# Reshaping a minibinder against thiamine-triphosphatase

Target, thiamine-triphosphatase from placental mammals: MAQGLIEVERKFIPGPATEERLQELGSTLEHQITFRDSYYDTPELRLMRADHWLRQREGSGWELKCPGAAGVSGPHTEYMELTAEPAIVAKLCEVLGAEVLGAGGMAAVLGPLGLQEVASFVTKRSAWKLVLLGAEELPLRVDLDTADFGYAVGEVEALVHEEAEVPTALEKIHSLSSLLGVPAQEKPPAKLIVYLQRFQPQDYELLLEVNRSRETTGSQTSRQ

Starting binder, 64 residues: QQRRKISINFDTEEELENASTSKLEASLKFYEKVLEASKGSSDSYTSSFFRSQYDFIKSLLESR

Backbone model:
């Protein structure tokens, strides 16, 4: 149970004026960090095709992003992010229909589960913090990412502790996005998806085939 | 460790027209909560957007 912590977020494409607008709104740059993400799947992309996203992030470790219990619910999609390696291994075995004996953690299961690196890239992130006027109890974070292959994408997020706070968070995220000039229905793809489109086009096309059977193909690519 | 992550994506009219009734009903309920949370807000752009989304979804449901 992720007691008292729910991350609400929305992706956008940063423009040349995004940082200036953040400064004009009174935002402060809190951190600048650089990290490598490496994504793993089977050659058939069995995880991604099941809407599971496995990565290892430099400095943070492993993460498996899984569909939440409801999946898509209204204008949002819920995921559960697992970071404890035993929980990740258990979920991977469930999704792949496998059993891996032993207590070796993620490093020990990659081979037996047929998991290989499918993408790896470096991100430079500028993390901004902002409190909207009249919303002092809900700080927002804006991450501005640039991947080493030339793709820039931003994210507005809020952290809340209860389900009842999610509508307010969505309202504030939309308000800030609007002030930054972000079109209301903009759904930029995640960095991984752009990477696959550019460098692993056979994998990208396989994901497109799977996504054609879903109601909102663009939504899935932006939710990663 | 586990963390719930909610990714927000506003559907276009075409996407809403093609959405299941179940998704439309969930969206309507969610927008009701957003509109209630924004009561008394002076941000007319935000309120107008959520109202238009609500009204459009409601009209689609009534036509089904």
């Amino acid at each position: 149970m992720a007691q008292g912590l729910i991350e609400v977020e929305r992706k956008f494409i940063p423009g040349p004026a995004t940082e200036e607008r953040l400064q004009e709104l009174g935002s402060t740059l809190e951190h600048q960090i650089t990290f490598r993400d490496s994504y793993y799947d089977t050659p058939e992309l069995r995880l991604m095709r099941a809407d599971h996203w496995l990565r290892q992030r430099e400095g943070s470790g492993w993460e498996l992003k899984c569909p939440g219990a409801a999946g898509v619910s209204g204008p949002h999609t819920e995921y559960m992010e697992l970071t404890a390696e035993p929980a990740i291994v258990a979920k991977l075995c469930e999704v792949l229909g496998a059993e891996v004996l032993g207590a070796g953690g993620m490093a020990a299961v990659l081979g037996p589960l047929g998991l290989q690196e499918v993408a790896s890239f470096v991100t430079k992130r500028s993390a901004w913090k902002l409190v909207l006027l009249g919303a002092e109890e809900l700080p927002l974070r804006v991450d501005l990412d640039t991947a080493d292959f030339g793709y820039a994408v931003g994210e507005v997020e809020a952290l809340v502790h209860e389900e009842a706070e999610v509508p307010t968070a969505l309202e504030k995220i939309h308000s800030l996005s609007s002030l930054l000039g972000v079109p209301a229905q903009e759904k930029p793809p995640a960095k991984l998806i752009v990477y696959l489109q550019r460098f692993q086009p056979q994998d990208y096309e396989l994901l497109l085939e799977v996504n054609r059977s879903r109601e909102t193909t663009g939504s899935q690519t932006s939710r990663q | 460790q586990q963390r719930r992550k909610i990714s927000i994506n506003f559907d276009t009219e075409e996407e809403l027209e093609n959405a299941s009734t179940s998704k439309l009903e969930a969206s309507l309920k969610f927008y009701e909560k957003v509109l209630e949370a924004s009561k008394g807000s002076s941000d007319s752009y935000t309120s107008s957007f959520f109202r238009s989304q609500y009204d459009f979804i409601k009209s689609l449901l009534e036509s089904r």

In the starting model, the binder's N-terminal strand paired with target strands on either side, around E7–E9 and T77–E81, an area rich in glutamates. Its helices lay against the target's V72–P75 loop and V166–S175 helix, while binder D11 and E15 met target K187.

All structures and effects on binding described here were computed, not measured, and may be mistaken. Each step was made on the best design so far and compared with it.

## Step 1: K23→Y/S47→R

K23→Y/S47→R increased predicted affinity. In the binder's second helix, K23 had rested against target V72, whereas tyrosine lay against target G74 and hydrogen-bonded to its backbone. Binder position 47 made no lasting contact before or after, so the tyrosine was the likelier contributor. Both substitutions were carried forward.

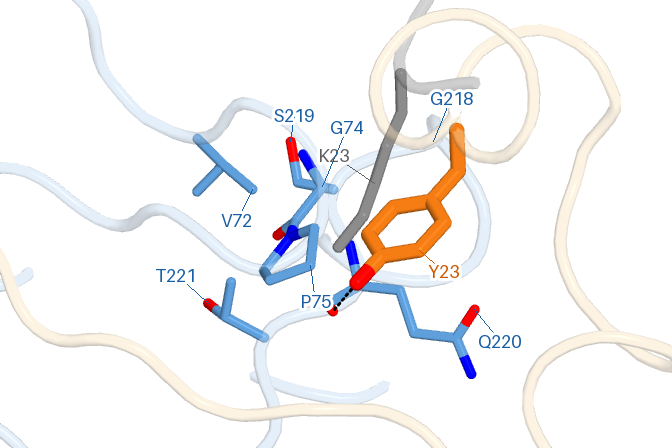
K23→Y near target V72, G74 and P75, with the old side chain gray, the new one orange and target residues blue. Each close-up shows one of several predicted models, with close polar atoms joined by dashes; the discussion ignores those that don't recur across predictions.

## Step 2: R3→E/A37→E/Y45→L

R3→E/A37→E/Y45→L was predicted to destabilize the complex and was dropped. Binder R3 had formed a salt bridge with target E7; glutamate instead put negative charge beside target E7 and E81, probably causing repulsion. Binder position 37 still touched target P167, while position 45 lost target S178.

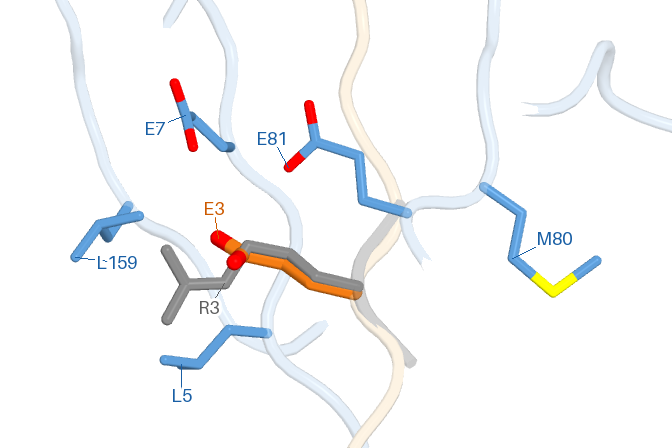
R3→E near target L5, E7 and E81.

## Step 3: K5→H/T46→L

With K5→H/T46→L, the modelled interface deteriorated sharply. Histidine, usually uncharged, replaced binder K5's salt bridges to target E7 and E81 with hydrogen bonds to E9 and E81. In the binder's third helix, leucine lost threonine's hydrogen bonds to target H174 and S175. Either loss could have mattered, and neither substitution was kept.

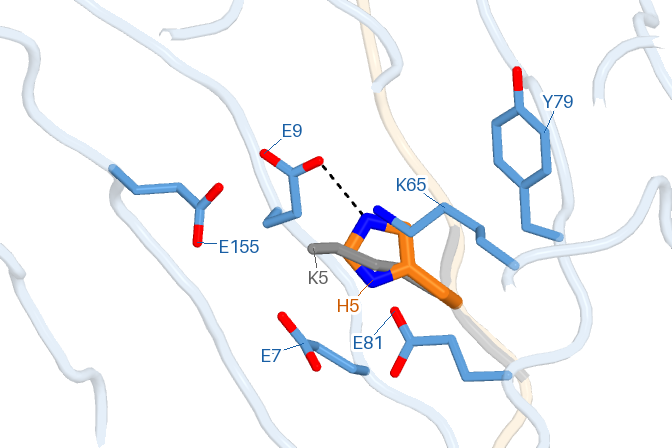
K5→H among target E7, E9 and E81.

## Step 4: N9→M/T12→M/F49→K

N9→M/T12→M/F49→K was predicted to be strongly deleterious and was discarded. Binder N9 had contacted target P75 and K187, binder T12 target Q185, and binder F49 target H174 and A184. The variant could not be placed reliably, leaving no new contacts to explain the decline.

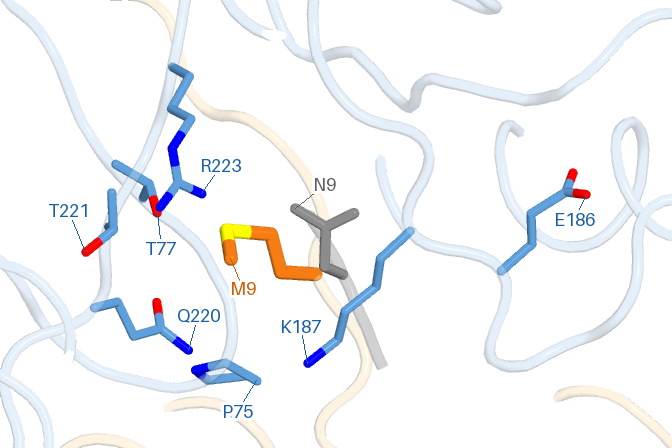
N9→M with target P75, T77 and K187.

## Step 5: I8→V/Y45→E/T46→A

Predicted affinity hardly moved with I8→V/Y45→E/T46→A, which was not adopted. Valine preserved strand pairing with target E9 and contact with L170, though not H76. Binder E45 only grazed the target helix, and A46 touched it without hydrogen bonding. Threonine's bonds thus seemed dispensable, pointing to the lost lysine or leucine's bulk in step 3.

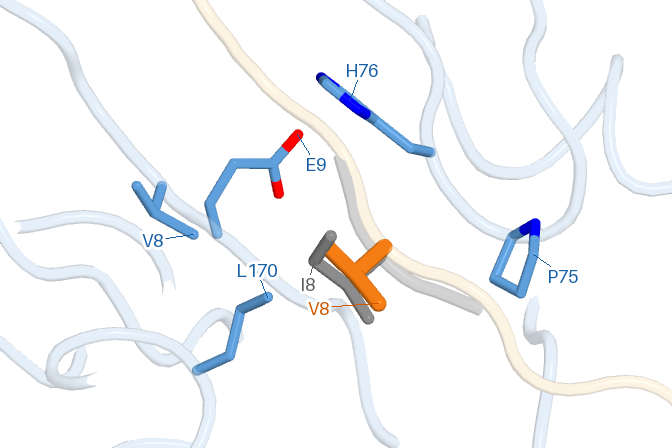
I8→V near target E9, H76 and L170.

## Step 6: Y23→S/F49→Y

Y23→S/F49→Y decreased predicted affinity and was set aside. Serine gave up the tyrosine's packing and hydrogen bond at target G74, merely brushing V72. Binder Y49 retained phenylalanine's contacts with target H174 and A184, so the missing ring at position 23 was the more plausible cause.

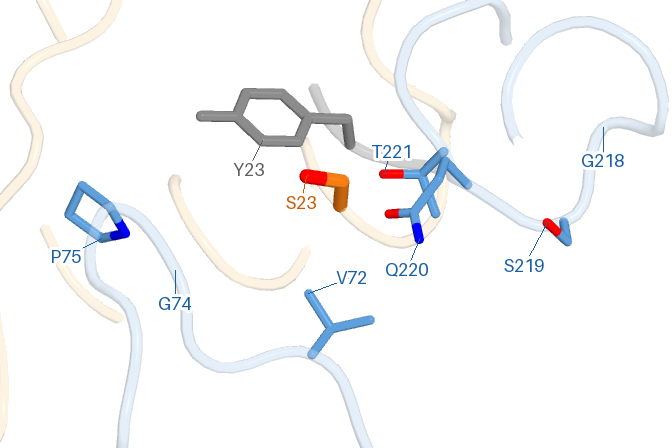
Y23→S beside target V72 and G74.

## Step 7: N9→L/S38→R/F50→S

The modelled interface deteriorated with N9→L/S38→R/F50→S, and the set was dropped. Binder L9 kept the backbone bond to target P75, and binder R38 gained a salt bridge to target E136. Serine at position 50 hydrogen-bonded to target E171 but removed a ring that had covered E171 and H174. The new polar contacts may not have repaid that lost packing.

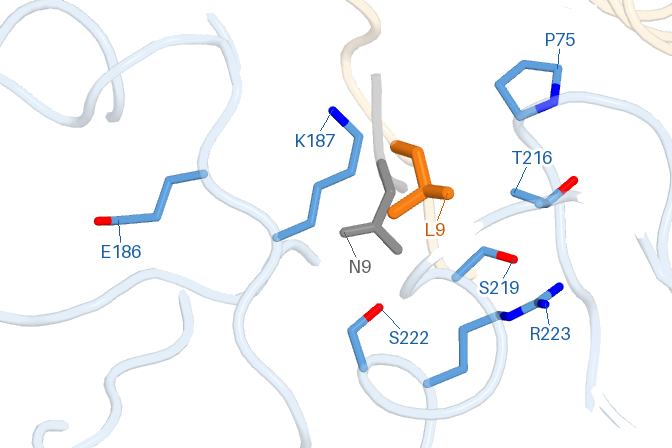
N9→L near target P75 and K187.

## Step 8: R4→Y/S20→A/Q53→S

Predicted affinity fell steeply with R4→Y/S20→A/Q53→S, which was rejected. Tyrosine still lay against target I6 and M80 but lacked arginine's salt bridges to E78 and E163, and the binder shifted. Binder positions 20 and 53 had little contact in either form, suggesting that the lost charge mattered most.

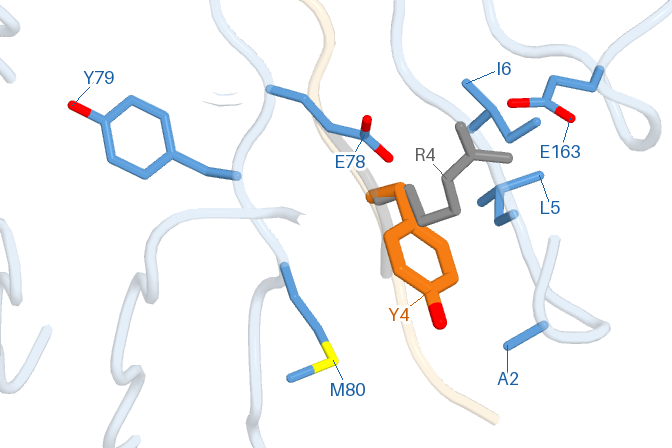
R4→Y among target I6, E78, M80 and E163.

## Step 9: N9→I/E15→Q/Y31→F

N9→I/E15→Q/Y31→F was predicted to destabilize the complex greatly and was not kept. Binder positions 9 and 31 retained their partners. Neutral glutamine in the first helix, however, lost the salt bridge to target K187, as did binder D11. Leaving that lysine unpaired was probably costly.

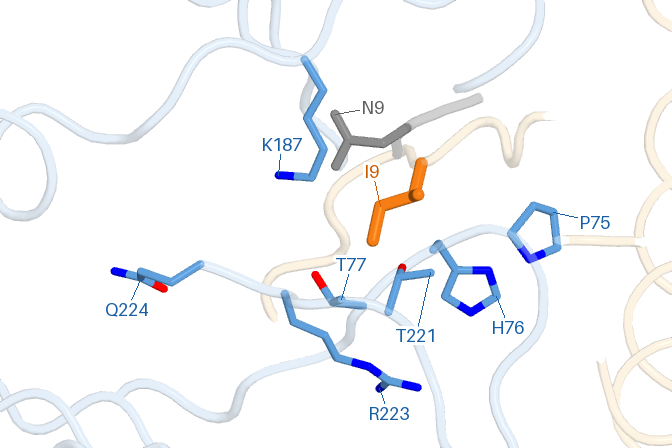
N9→I near target P75, H76 and K187.

## Step 10: Q1→Y/Q2→V/R3→Y

Q1→Y/Q2→V/R3→Y was predicted to be deleterious and was discarded. Binder Y1 lost the backbone pairing with target T83, and binder Y3 traded the salt bridge to target E7 for contact with L5. Valine still touched target M80 and L82, making the tyrosines the likelier causes.

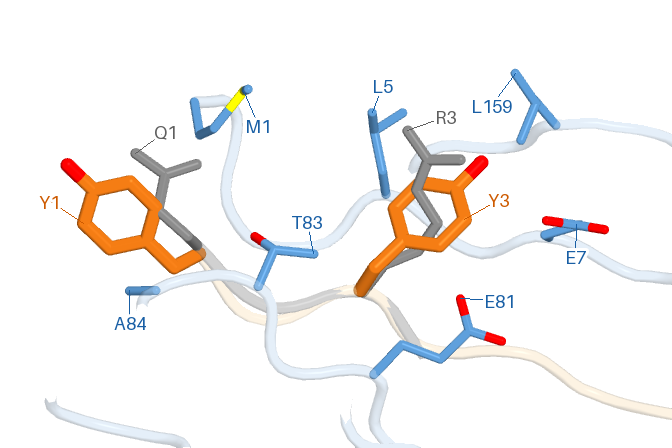
R3→Y and Q1→Y near target L5, E7 and T83.

## Step 11: R4→K/I8→L/S41→N

R4→K/I8→L/S41→N lowered predicted affinity, so the best design so far stood. Lysine kept the salt bridges to target E78 and E163 but lost backbone pairing with L5. Leucine touched target P75 instead of H76, and asparagine preserved a hydrogen bond to target E171. These modest differences did not clearly explain the result.

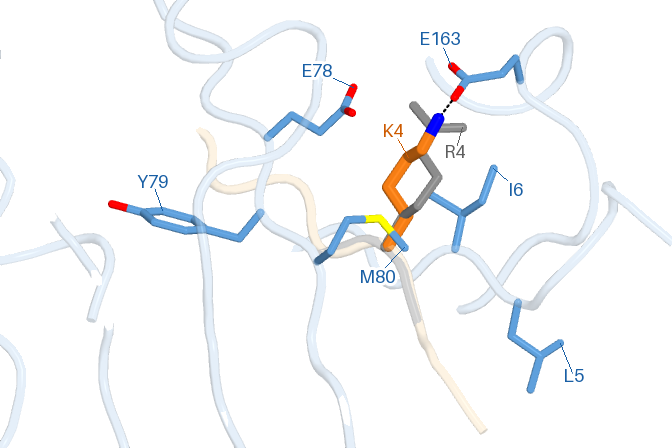
R4→K near target L5, E78 and E163.

## Step 12: Y23→F/F30→L/D43→H

Y23→F/F30→L/D43→H was predicted to be neutral and was not retained. Binder F23 lay against target G74 and P75 without a hydrogen bond, suggesting that the ring mattered more than the hydroxyl. Binder L30 kept the same partners, while H43 touched target S175 rather than hydrogen-bonding to it.

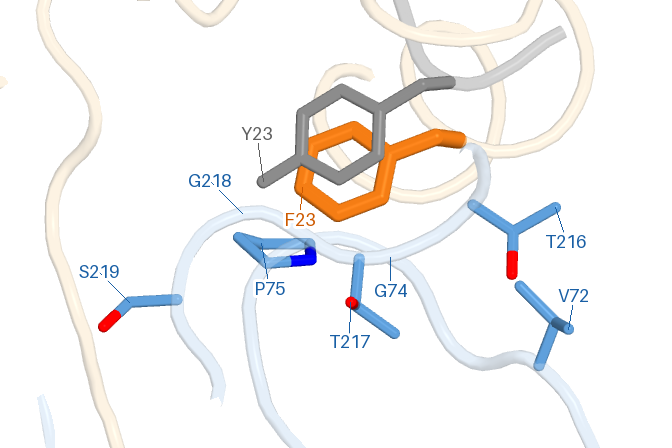
Y23→F beside target G74, P75, T216 and T217.

## Step 13: R3→G/S7→R/E15→K

The modelled interface deteriorated markedly with R3→G/S7→R/E15→K, and all three were dropped. Glycine removed the salt bridge to target E7. Binder R7 paired with target E9 but approached the target's positive K11 and K65. Binder K15 faced target K187, which also lost its bridge to binder D11. Mismatched charges probably contributed.

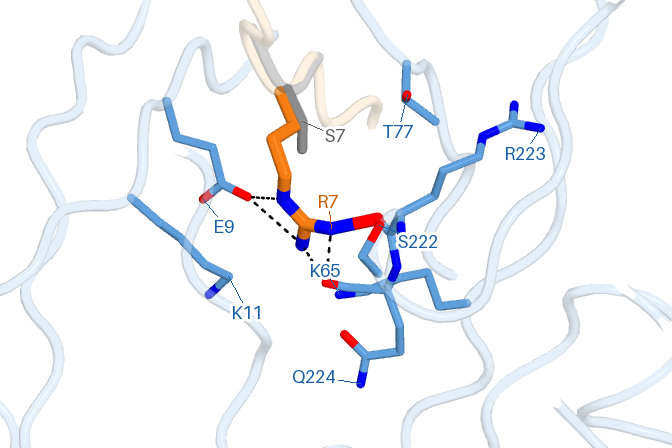
S7→R among target E9, K11 and K65.

## Step 14: I8→V/Y23→H/Y45→E

I8→V/Y23→H/Y45→E left predicted affinity about level and was not adopted. Valine again held target L170, and glutamate lost target S178 at no evident cost. Histidine lay against target G74, further suggesting that various rings could serve there.

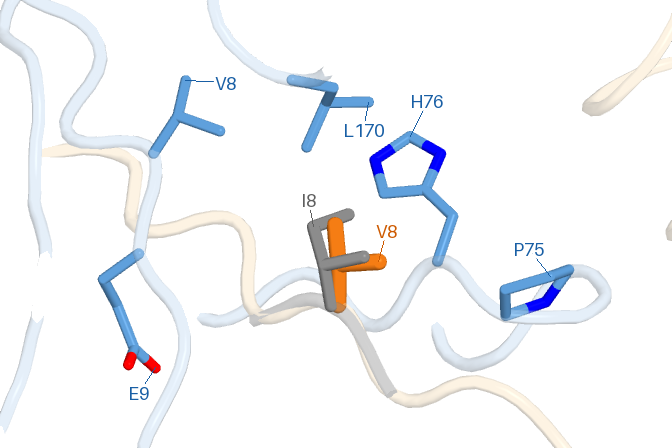
I8→V with target P75, H76 and L170.

## Step 15: R4→E/K5→G/N9→R

R4→E/K5→G/N9→R caused a large decrease in predicted affinity and was rejected. The salt bridges from binder positions 4 and 5 vanished, and the binder docked differently: G5 paired with target E9 instead of Y79, and binder R9 with target L5 instead of P75. The original positive pair may have helped hold the strand in place.

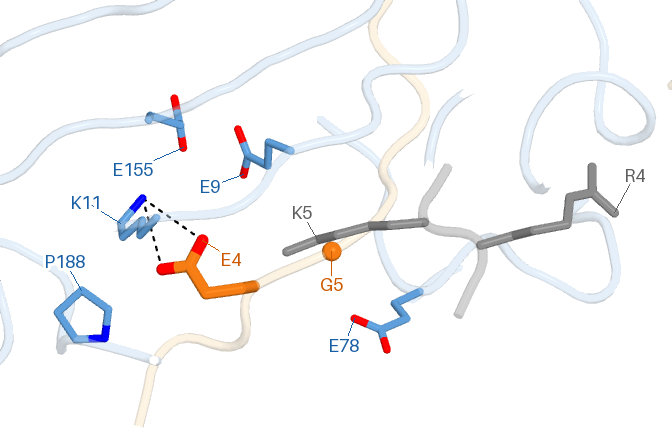
R4→E/K5→G near target E9, K11 and E78, with the old binder overlaid on the new pose.

## Step 16: N9→S/A37→G/S38→T

N9→S/A37→G/S38→T was predicted to stabilize the complex and was carried forward. Binder S9 kept its contacts with target P75 and K187 and added a hydrogen bond to R223, which binder S7 now also reached. Threonine, with its extra methyl group, touched target P167 as well as E171, while glycine largely withdrew from P167. No substitution could be credited alone.

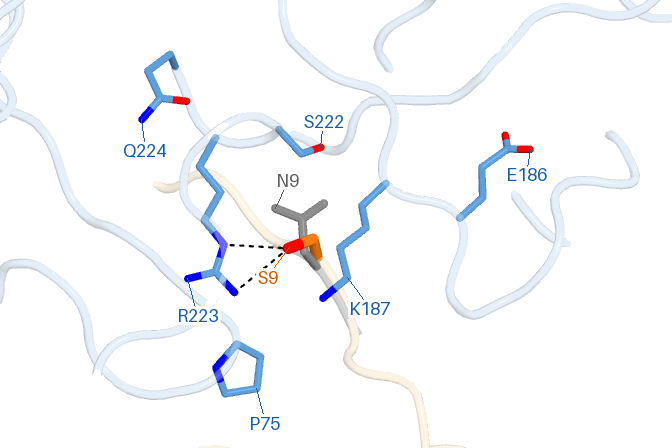
N9→S near target P75, K187 and R223.

## Step 17: Q1→G/I8→V/F10→Y

The modelled interface improved with Q1→G/I8→V/F10→Y, giving a new best design so far. Binder F10 had been making only glancing contacts; tyrosine settled against target P75, with a backbone hydrogen bond to K187. Glycine preserved pairing with target T83, and valine kept target R10, H76 and L170 but lost P75. Valine's earlier appearances in neutral sets hinted that tyrosine helped, without isolating it.

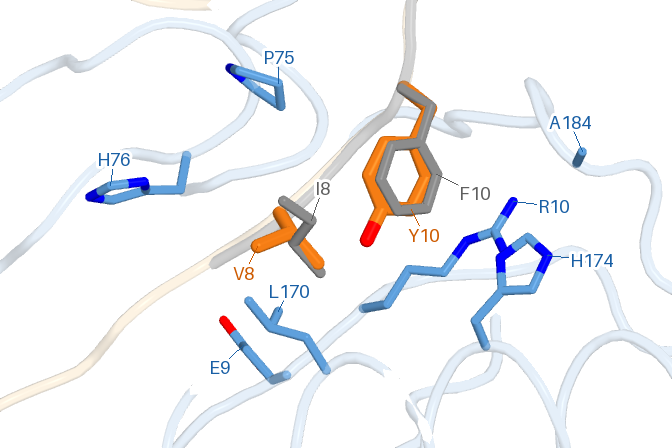
I8→V/F10→Y near target R10, P75, H76 and L170.

## Step 18: Q2→R/Y10→A/A26→M

Predicted affinity decreased with Q2→R/Y10→A/A26→M, which was dropped. Binder positions 2 and 26 kept their partners, but alanine left target P75 for A184. Hydrogen bonds from binder S7 and S9 to target R223 also disappeared, so the ring may have helped position this stretch.

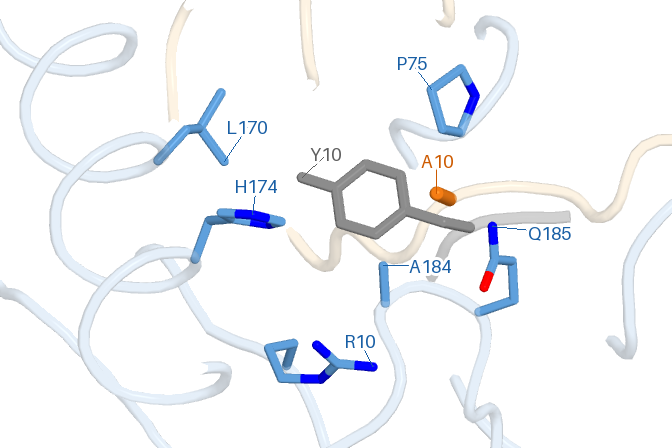
Y10→A near target P75 and A184.

## The resulting design

The overall best came from step 17 and carried Q1→G/I8→V/N9→S/F10→Y/K23→Y/A37→G/S38→T/S47→R. Its modelled interface was confidently placed and greatly improved over the start.

Final binder: GQRRKISVSYDTEEELENASTSYLEASLKFYEKVLEGTKGSSDSYTRSFFRSQYDFIKSLLESR

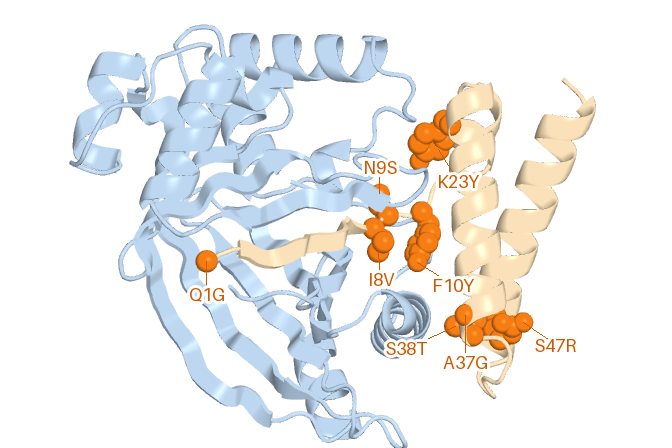
The final complex, with the target pale blue, the binder pale orange and substituted side chains as orange spheres.

## What this target wants from a binder

The predictions favored a paired binder strand with positive R3, R4 and K5 facing the target's glutamates, valine or isoleucine at position 8 against target L170, and acidic D11 and E15 beside target K187. They also favored a small polar residue at binder position 9, tyrosine at 10, and a ring at 23 against target G74. Binder F30, T38, F49 and F50 covered the target helix, with leucine apparently tolerated at 30.

Because substitutions came in groups, these preferences remain inferences. The predictions argued against removing or reversing the paired charges, placing arginine at binder position 7 near the target's lysines, enlarging position 9, or shrinking the rings at 10, 23 and 50 to alanine or serine.